Substitutions in a nanobody directed at the molybdopterin synthase sulfur carrier subunit

Target, molybdopterin synthase sulfur carrier subunit: MITLLLFAELAERLNTKEMQIDASGKSLKEVKEMVKEQHEGIAHVIDQSMIAVNEEYAEGTEVLKDGDVIAFIPPVSGG

Starting binder, a nanobody numbered sequentially along its chain: DVQLVESGGGLVQPGGSLRLSCAASESIAGAYFMAWYRQGPGEQRELVAVILMRGSTKYADSVKGRFTISRDNAKNMVYLLMSNLRPEDTAVYYCNRNLEEPWGQGTQVTVSS

Computed backbone of the complex, before any changes:
């Protein structure tokens, strides 16, 4: 299980600051696409967001493991 | 609510330097990130620099190589060291915790000859 932290517009639109995702062993890119598919109305905000894994900035090819924490940090509000 | 007070702004010539400070009313040690944003005349508030809990940093392309963000968790302070300032850096600068309300009043930086 992976923990996804959400901030600002993402947290407001999804009405949560945190969610659990069954995505251990998937790449960061795959998880990003999974979340975009589940929440099509905010896909563009997700695409513009900075992504961190375990409090470090990460590449889309990074493979996630059980207990990892990812964060989507959106750009300026109103975007 | 965490209250944030920005200071250190002022009028500076192009090429100059300033160090901005942000004092937080509560501990920032547990914040996932602290950040500096800025809002120029007639513009939207834009991200300038981010520092994550473990100290990793990221900068907007427009300030990369010129600005340095840092945090002192023991003093609940966040800093922005700005060098080689340009007129385009003129804005009100805000610090923020986790992109959460409330925002502080900001500190004005004006780069002009």

No binder here has been made or assayed; all structures and binding effects are predictions.

1. The starting design, the first baseline, receives p.Tyr32Phe, p.Arg54Lys and p.Asn98Asp. Binder Tyr32 (CDR1) contacts target Leu5, Phe7, Glu55 and Ala71 and hydrogen-bonds to the Glu55 backbone. Arg54 (CDR2) touches target Glu55, and Asn98 (CDR3) target Phe7. Binding is expected to stay level, so the baseline stands. Phe32 loses the hydrogen bond and trades target Phe7 for Ala52, Lys54 adds target Glu56, and Asp98 only grazes Phe7. Gains and losses may cancel.

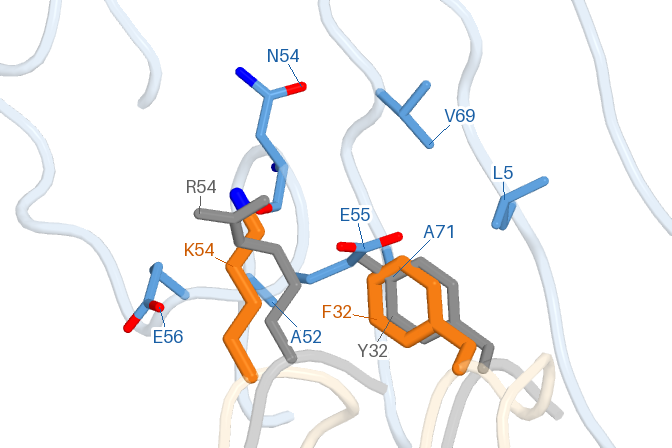
Substitutions p.Tyr32Phe and p.Arg54Lys, with old side chains gray, new ones orange and target residues, including Leu5, Glu55 and Ala71, blue. Throughout, dashed lines are the polar contacts of just the one model drawn; the text follows the consensus of the predictions, so the two can differ.

2. This step combines p.Leu52Val, p.Ser56Gly and p.Leu99Phe. In CDR2, Leu52 and Ser56 lie against target Glu56 and Tyr57, with Leu52 also reaching Glu55. In CDR3, Leu99 meets target Phe7, Ala8 and Pro74. Introducing the three is predicted to lower binding, and they are dropped. No reliable complex emerges, so contacts cannot explain the loss.

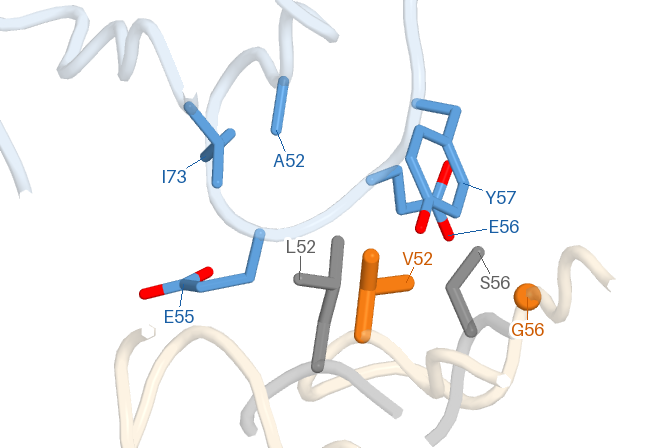
Substitutions p.Leu52Val and p.Ser56Gly with target Glu55, Glu56 and Tyr57.

3. Substitutions p.Met53His and p.Ser56Met alter CDR2, where Met53 touches target Glu55 and Ser56 touches target Glu56 and Tyr57. The modelled effect is essentially unchanged affinity, and neither is kept. His53 holds its contact and Met56 adds target Glu55, while binder Leu52 loses Tyr57, suggesting that packing is merely redistributed.

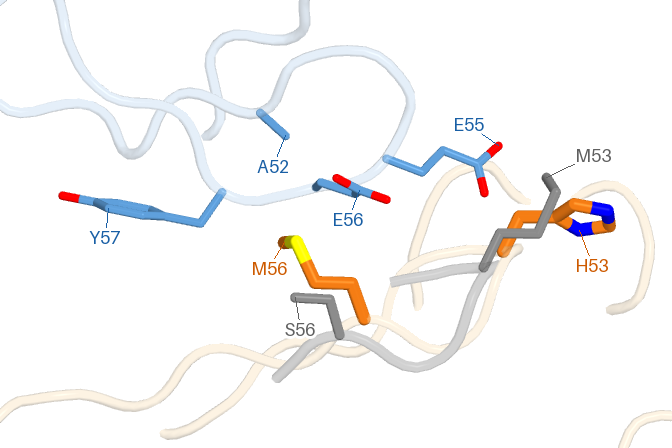
Substitutions p.Ser56Met and p.Met53His beside target Glu55, Glu56 and Tyr57.

4. Also in CDR2, p.Val50Pro and p.Leu52Phe replace a valine resting on target Met50 and a leucine spanning target Glu55, Glu56 and Tyr57. With this variant, binding is expected to increase, and it becomes the baseline. Pro50 retains Met50, while Phe52 additionally reaches target Met50, Ala52 and Ile73. Framework Trp103 gains target Val76. Wider hydrophobic coverage or a proline-stiffened backbone could be responsible.

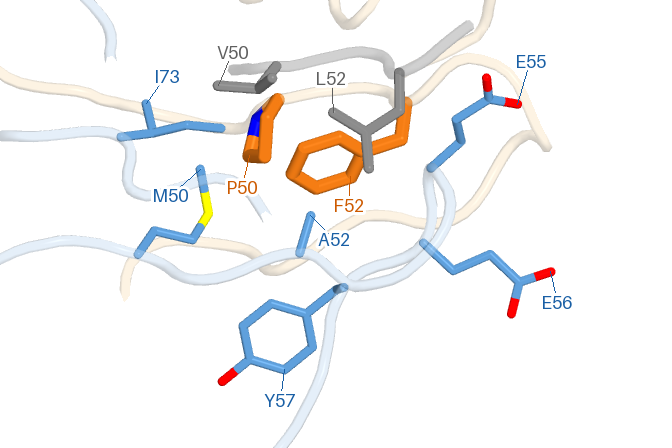
Substitutions p.Leu52Phe and p.Val50Pro with target Met50, Ala52, Tyr57 and Ile73.

5. Next come p.Arg54Lys and p.Lys58Ala in CDR2. Binder Arg54 now forms salt bridges with target Glu55 and Glu56 and hydrogen-bonds to the target Asn54 backbone; Lys58 touches target Tyr57. Introducing the pair is predicted to leave binding about the same, and the baseline stays. Lys54 loses the Glu56 bridge but gains a backbone hydrogen bond with Glu55, and Ala58 adds target Met50. Framework Arg45 and Leu47 form backbone hydrogen bonds with target Ser77 and Pro75, respectively, without evident net benefit.

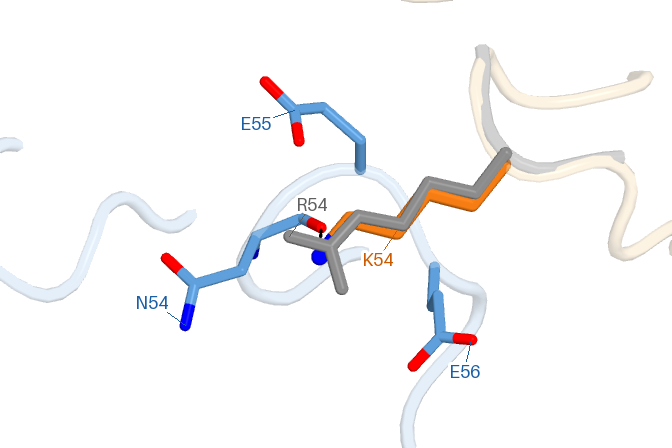
Substitution p.Arg54Lys beside target Asn54, Glu55 and Glu56.

6. The same p.Arg54Lys and p.Lys58Ala are joined by p.Leu99Gly, which removes a CDR3 side chain touching target Ala8 and Pro74. The computed effect is higher affinity, and all three carry forward. The Gly99 backbone hydrogen-bonds to target Ser77, framework Tyr37 shifts from target Val76 to Ser77, and the framework bonds of step 5 recur. Only p.Leu99Gly separates the two steps, so it appears decisive in this background, perhaps by making room for the target's C-terminal tail.

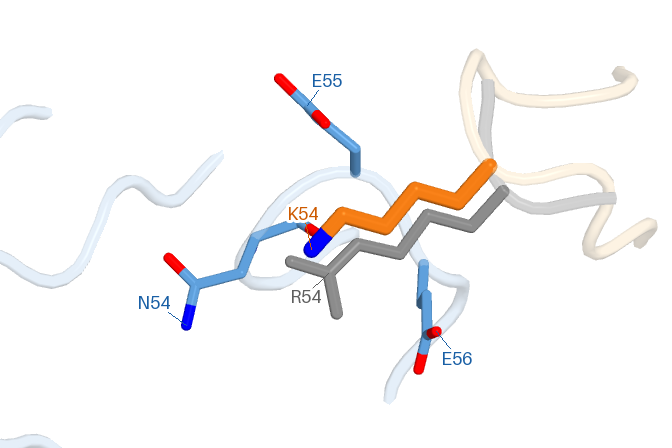
Substitution p.Arg54Lys with target Asn54, Glu55 and Glu56.

7. Substitutions p.Phe33Met and p.Phe52Leu replace two binder rings: Phe33 (CDR1), against target Phe7 and Ile73, and Phe52, against target Ala52, Tyr57 and Ile73. Binding is expected to decrease relative to the baseline, which is retained. Met33 keeps both partners, but Leu52 touches only target Glu55 and Tyr57, and binder Lys54 and Ser56 lose hydrogen bonds to the target backbone. A looser CDR2 may contribute, although neither substitution is isolated.

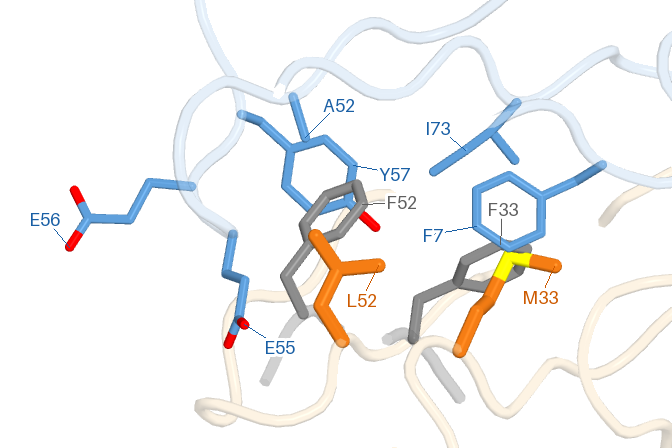
Substitutions p.Phe52Leu and p.Phe33Met with target Phe7, Tyr57 and Ile73.

8. This step applies p.Tyr32Phe, p.Ala58Lys and p.Asn98Asp. Binder Tyr32 covers the patch around target Leu5 and bonds to the Glu55 backbone, Ala58 meets target Met50 and Tyr57, and Asn98 meets target Phe7. Introducing them is predicted to weaken binding, and they are discarded. Packing persists and Lys58 hydrogen-bonds to Tyr57, but the bonds from position 32 to Glu55 and from Gly99 to target Ser77 disappear. Since p.Tyr32Phe and p.Asn98Asp are tolerated in step 1, the cost probably depends on context.

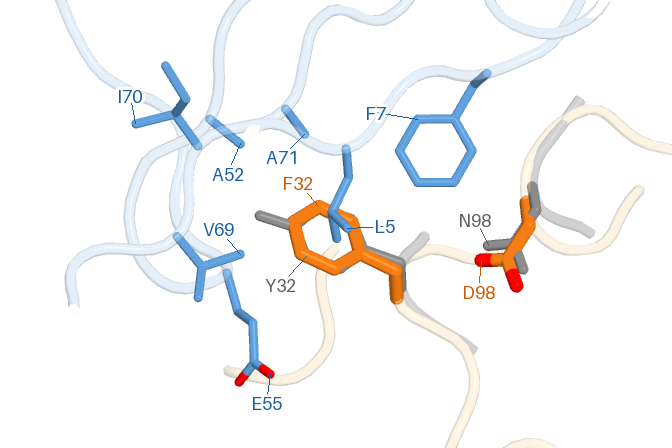
Substitutions p.Tyr32Phe and p.Asn98Asp with target Leu5, Phe7, Glu55 and Ala71.

9. The substitutions are p.Met53Arg, p.Ala58Gly and p.Glu100Asp. Binder Met53 contacts target Glu55, Ala58 contacts target Met50 and Tyr57, and Glu100 (CDR3) only brushes target Phe7 and Lys17. The modelled effect is a rise in affinity, giving a new baseline. Arg53 forms a salt bridge with Glu55, whereas Gly58 and Asp100 make marginal contact. Charge pairing with this acidic loop is a plausible, unisolated cause.

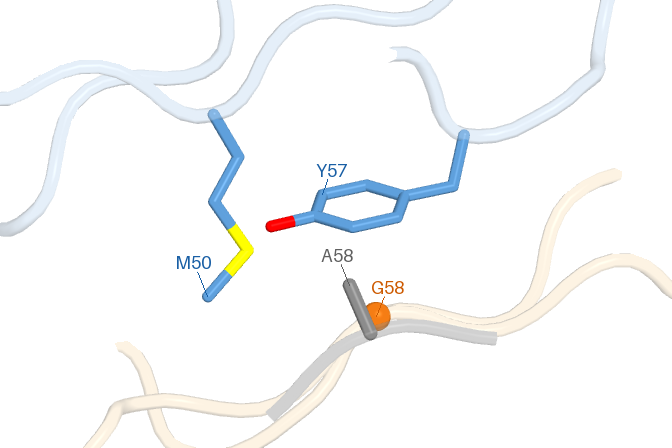
Substitution p.Ala58Gly beside target Met50 and Tyr57.

10. Substitutions p.Pro50Val, p.Phe52Leu and p.Gly58Lys restore starting residues. Binder Pro50 touches target Met50, Phe52 touches target Ala52, Glu55, Tyr57 and Ile73, and Gly58 hardly reaches the target. Binding of this variant is expected to fall, so the baseline holds. Val50 keeps Met50, Lys58 meets Met50 and Tyr57, and Leu52 exchanges Ala52 and Ile73 for target Glu56. Reduced hydrophobic contact may matter in this combination, as may losing the proline.

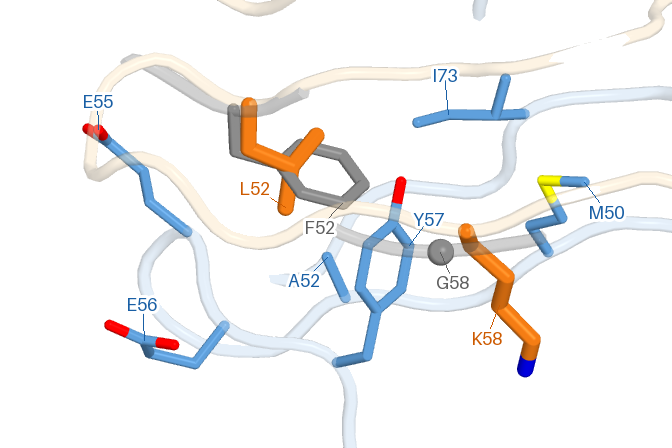
Substitutions p.Phe52Leu and p.Gly58Lys with target Met50, Ala52, Tyr57 and Ile73.

11. This step brings p.Tyr32Arg, p.Lys54Asn and p.Asn98Leu. Binder Tyr32 lies on target Leu5, Phe7, Glu55 and Ala71, Lys54 bonds to the target Asn54 backbone, and Asn98 touches target Phe7. Introducing them is predicted to lower binding sharply, and none is kept. Arg32 retains only Leu5, the binder's new Asn54 bonds to the Glu55 backbone, and Leu98 adds target Ile73. A charged side chain probably suits the largely nonpolar patch under position 32 poorly.

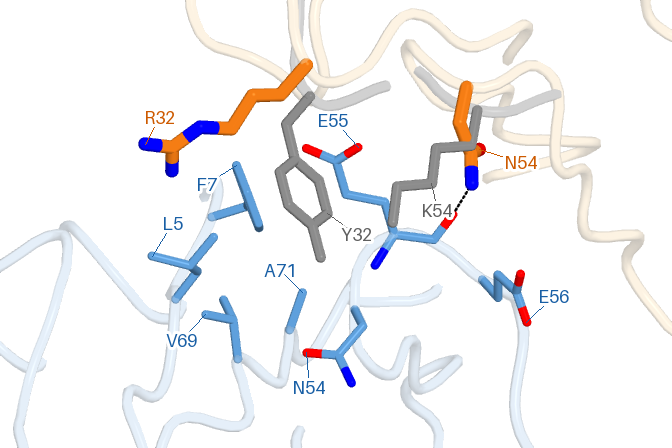
Substitutions p.Tyr32Arg and p.Lys54Asn with target Leu5, Phe7, Asn54 and Glu55.

12. Here p.Tyr32Arg accompanies p.Phe52His and p.Asp100Trp. Between them, the two binder rings cover target Leu5, Phe7, Ala52, Glu55, Tyr57, Ala71 and Ile73, while Asp100 skims target Ala8 and Lys17. The computed effect is much lower affinity, and the baseline remains. The complex is too uncertain to assign contacts, though greater polarity over a hydrophobic surface is a reasonable suspect.

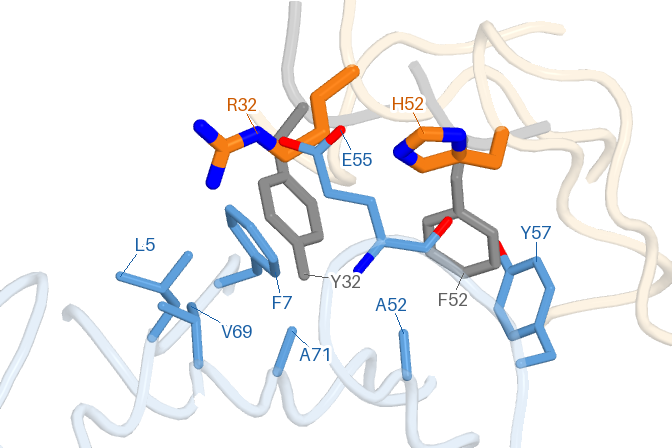
Substitutions p.Tyr32Arg and p.Phe52His with target Leu5, Phe7, Ala52 and Tyr57.

13. The next set is p.Phe33Ala, p.Tyr59Gln and p.Asn98Asp. Binder Phe33 sits against target Phe7 and Ile73, Tyr59 (CDR2) grazes target Met50, and Asn98 touches Phe7. Binding is expected to drop far below the baseline, which stays. Ala33 scarcely reaches Ile73, while the other two positions keep their contacts. Removing the ring likely leaves a hydrophobic gap, and binder Glu101 now approaches target Glu12, which may add repulsion.

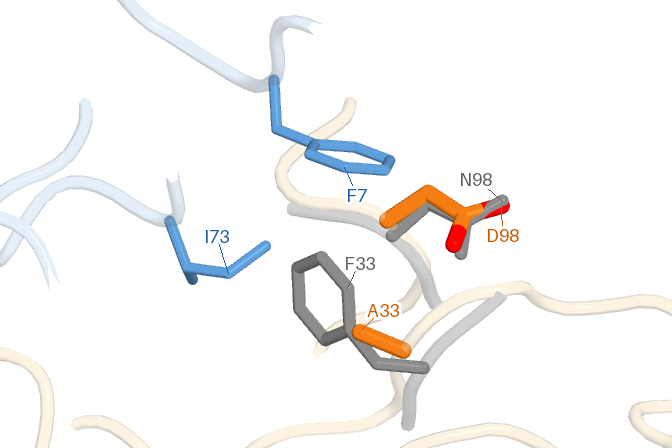
Substitutions p.Phe33Ala and p.Asn98Asp beside target Phe7 and Ile73.

14. This step combines p.Lys54His, p.Asn98Ile and p.Gly99Phe. Binder Lys54 engages target Asn54 and Glu55, Asn98 touches target Phe7, and Gly99 now only brushes target Ala8 and Ser77. Introducing these is predicted to reduce binding greatly, and they are dropped. His54 hydrogen-bonds to Glu55 instead of Asn54, Ile98 has no stable partner, Phe99 meets Ala8, and framework Tyr37 loses Ser77. Bulk at position 99 may displace the target's tail, consistent with step 6.

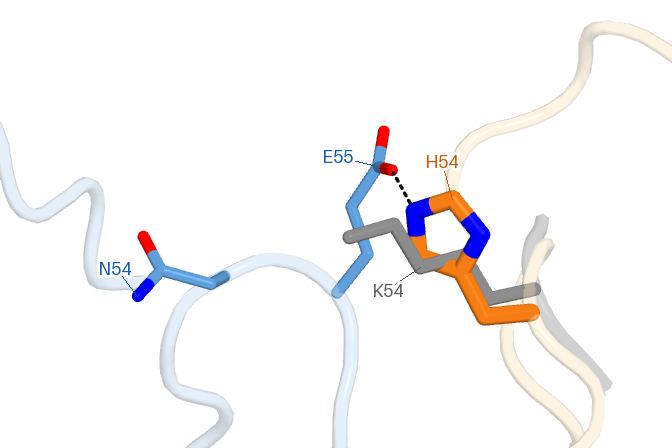
Substitution p.Lys54His beside target Asn54 and Glu55.

15. CDR2 receives p.Phe52Tyr, p.Arg53Ile and p.Ser56Tyr. Binder Phe52 contacts target Ala52, Glu55, Tyr57 and Ile73, Arg53 pairs with Glu55, and Ser56 touches target Glu56 and bonds to the Tyr57 backbone. The modelled effect is a large loss of affinity, leaving the baseline in place. No dependable binding geometry results, so crowding by the tyrosines and removal of the salt bridge remain conjectures.

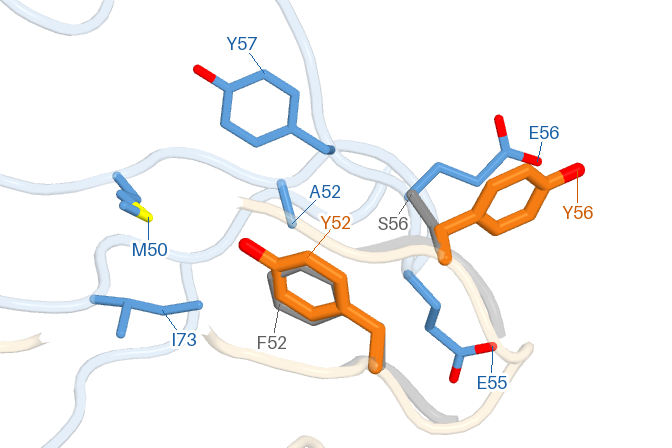
Substitutions p.Phe52Tyr and p.Ser56Tyr with target Ala52, Glu56, Tyr57 and Ile73.

16. The substitutions are p.Phe52Leu, p.Ser56Ala and p.Gly58Glu. Binder Phe52 and Ser56 start with the contacts just described, and Gly58 lightly touches target Met50 and Tyr57. With this variant, binding is expected to increase, and it becomes the baseline. Leu52 lies along target Glu55, Glu56 and Tyr57, Ala56 against Tyr57, and Glu58 against Met50 and Tyr57. The binder's Pro50 backbone gains a hydrogen bond to Tyr57, and Asp100 a salt bridge to target Lys17. Because p.Phe52Leu also features in two predicted losses, the gain probably reflects the combined fit around Tyr57.

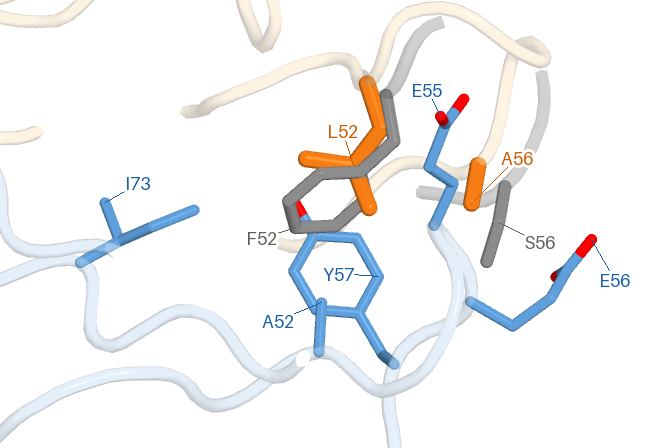
Substitutions p.Phe52Leu and p.Ser56Ala with target Glu55, Glu56 and Tyr57.

17. This step applies p.Tyr32Met, p.Phe33Tyr and p.Tyr59Thr. Binder Tyr32 covers target Leu5, Phe7, Glu55 and Ala71, Phe33 meets target Phe7 and Ile73, and Tyr59 skims target Met50. Introducing them is predicted to lower binding, and they are not adopted. Met32 keeps only Leu5 and Phe7 while the other contacts persist, so reduced coverage at position 32 is a likely contributor.

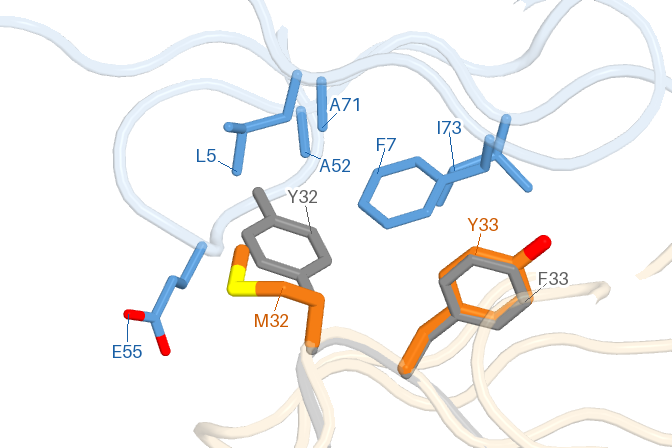
Substitutions p.Tyr32Met and p.Phe33Tyr with target Leu5, Phe7, Ala71 and Ile73.

The best design overall comes from step 16. Its interface is modelled with confidence, and its predicted binding is far better than that of the start. It carries p.Val50Pro, p.Met53Arg, p.Arg54Lys, p.Ser56Ala, p.Lys58Glu, p.Leu99Gly and p.Glu100Asp, with position 52 back at leucine.

Final sequence: DVQLVESGGGLVQPGGSLRLSCAASESIAGAYFMAWYRQGPGEQRELVAPILRKGATEYADSVKGRFTISRDNAKNMVYLLMSNLRPEDTAVYYCNRNGDEPWGQGTQVTVSS

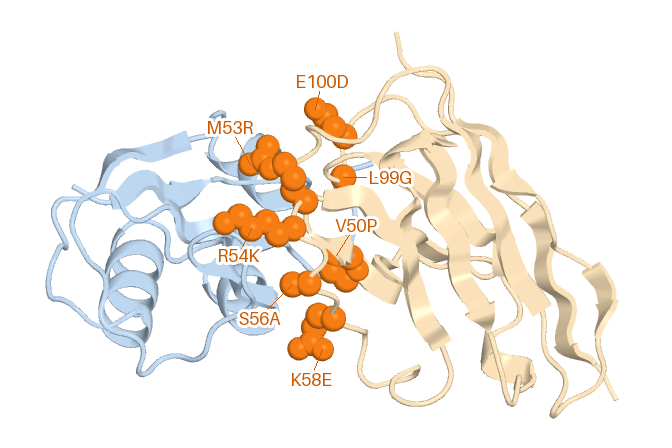
The whole final complex, with the target pale blue, the binder pale orange and side chains that differ from the start as orange spheres.

The predictions favor aromatic binder residues, Tyr32 and Phe33, over the target's hydrophobic Leu5, Phe7, Ala71 and Ile73, with Asn98 alongside Phe7. Around target Met50 and Tyr57, they favor binder Pro50, a small residue at 56 and a hydrophobic one at 52: phenylalanine, or leucine when accompanied by Ala56 and Glu58. Basic residues at binder 53 and 54 suit the acidic loop at target Glu55, and binder Asp100 pairs with target Lys17. Glycine is preferred at 99, apparently letting the target's tail, at Pro75 and Ser77, settle against framework Tyr37, Arg45, Leu47 and Trp103. The predictions disfavor combinations that put arginine or methionine at 32, alanine at 33, polar rings at 52 or phenylalanine at 99, although none of these is examined alone.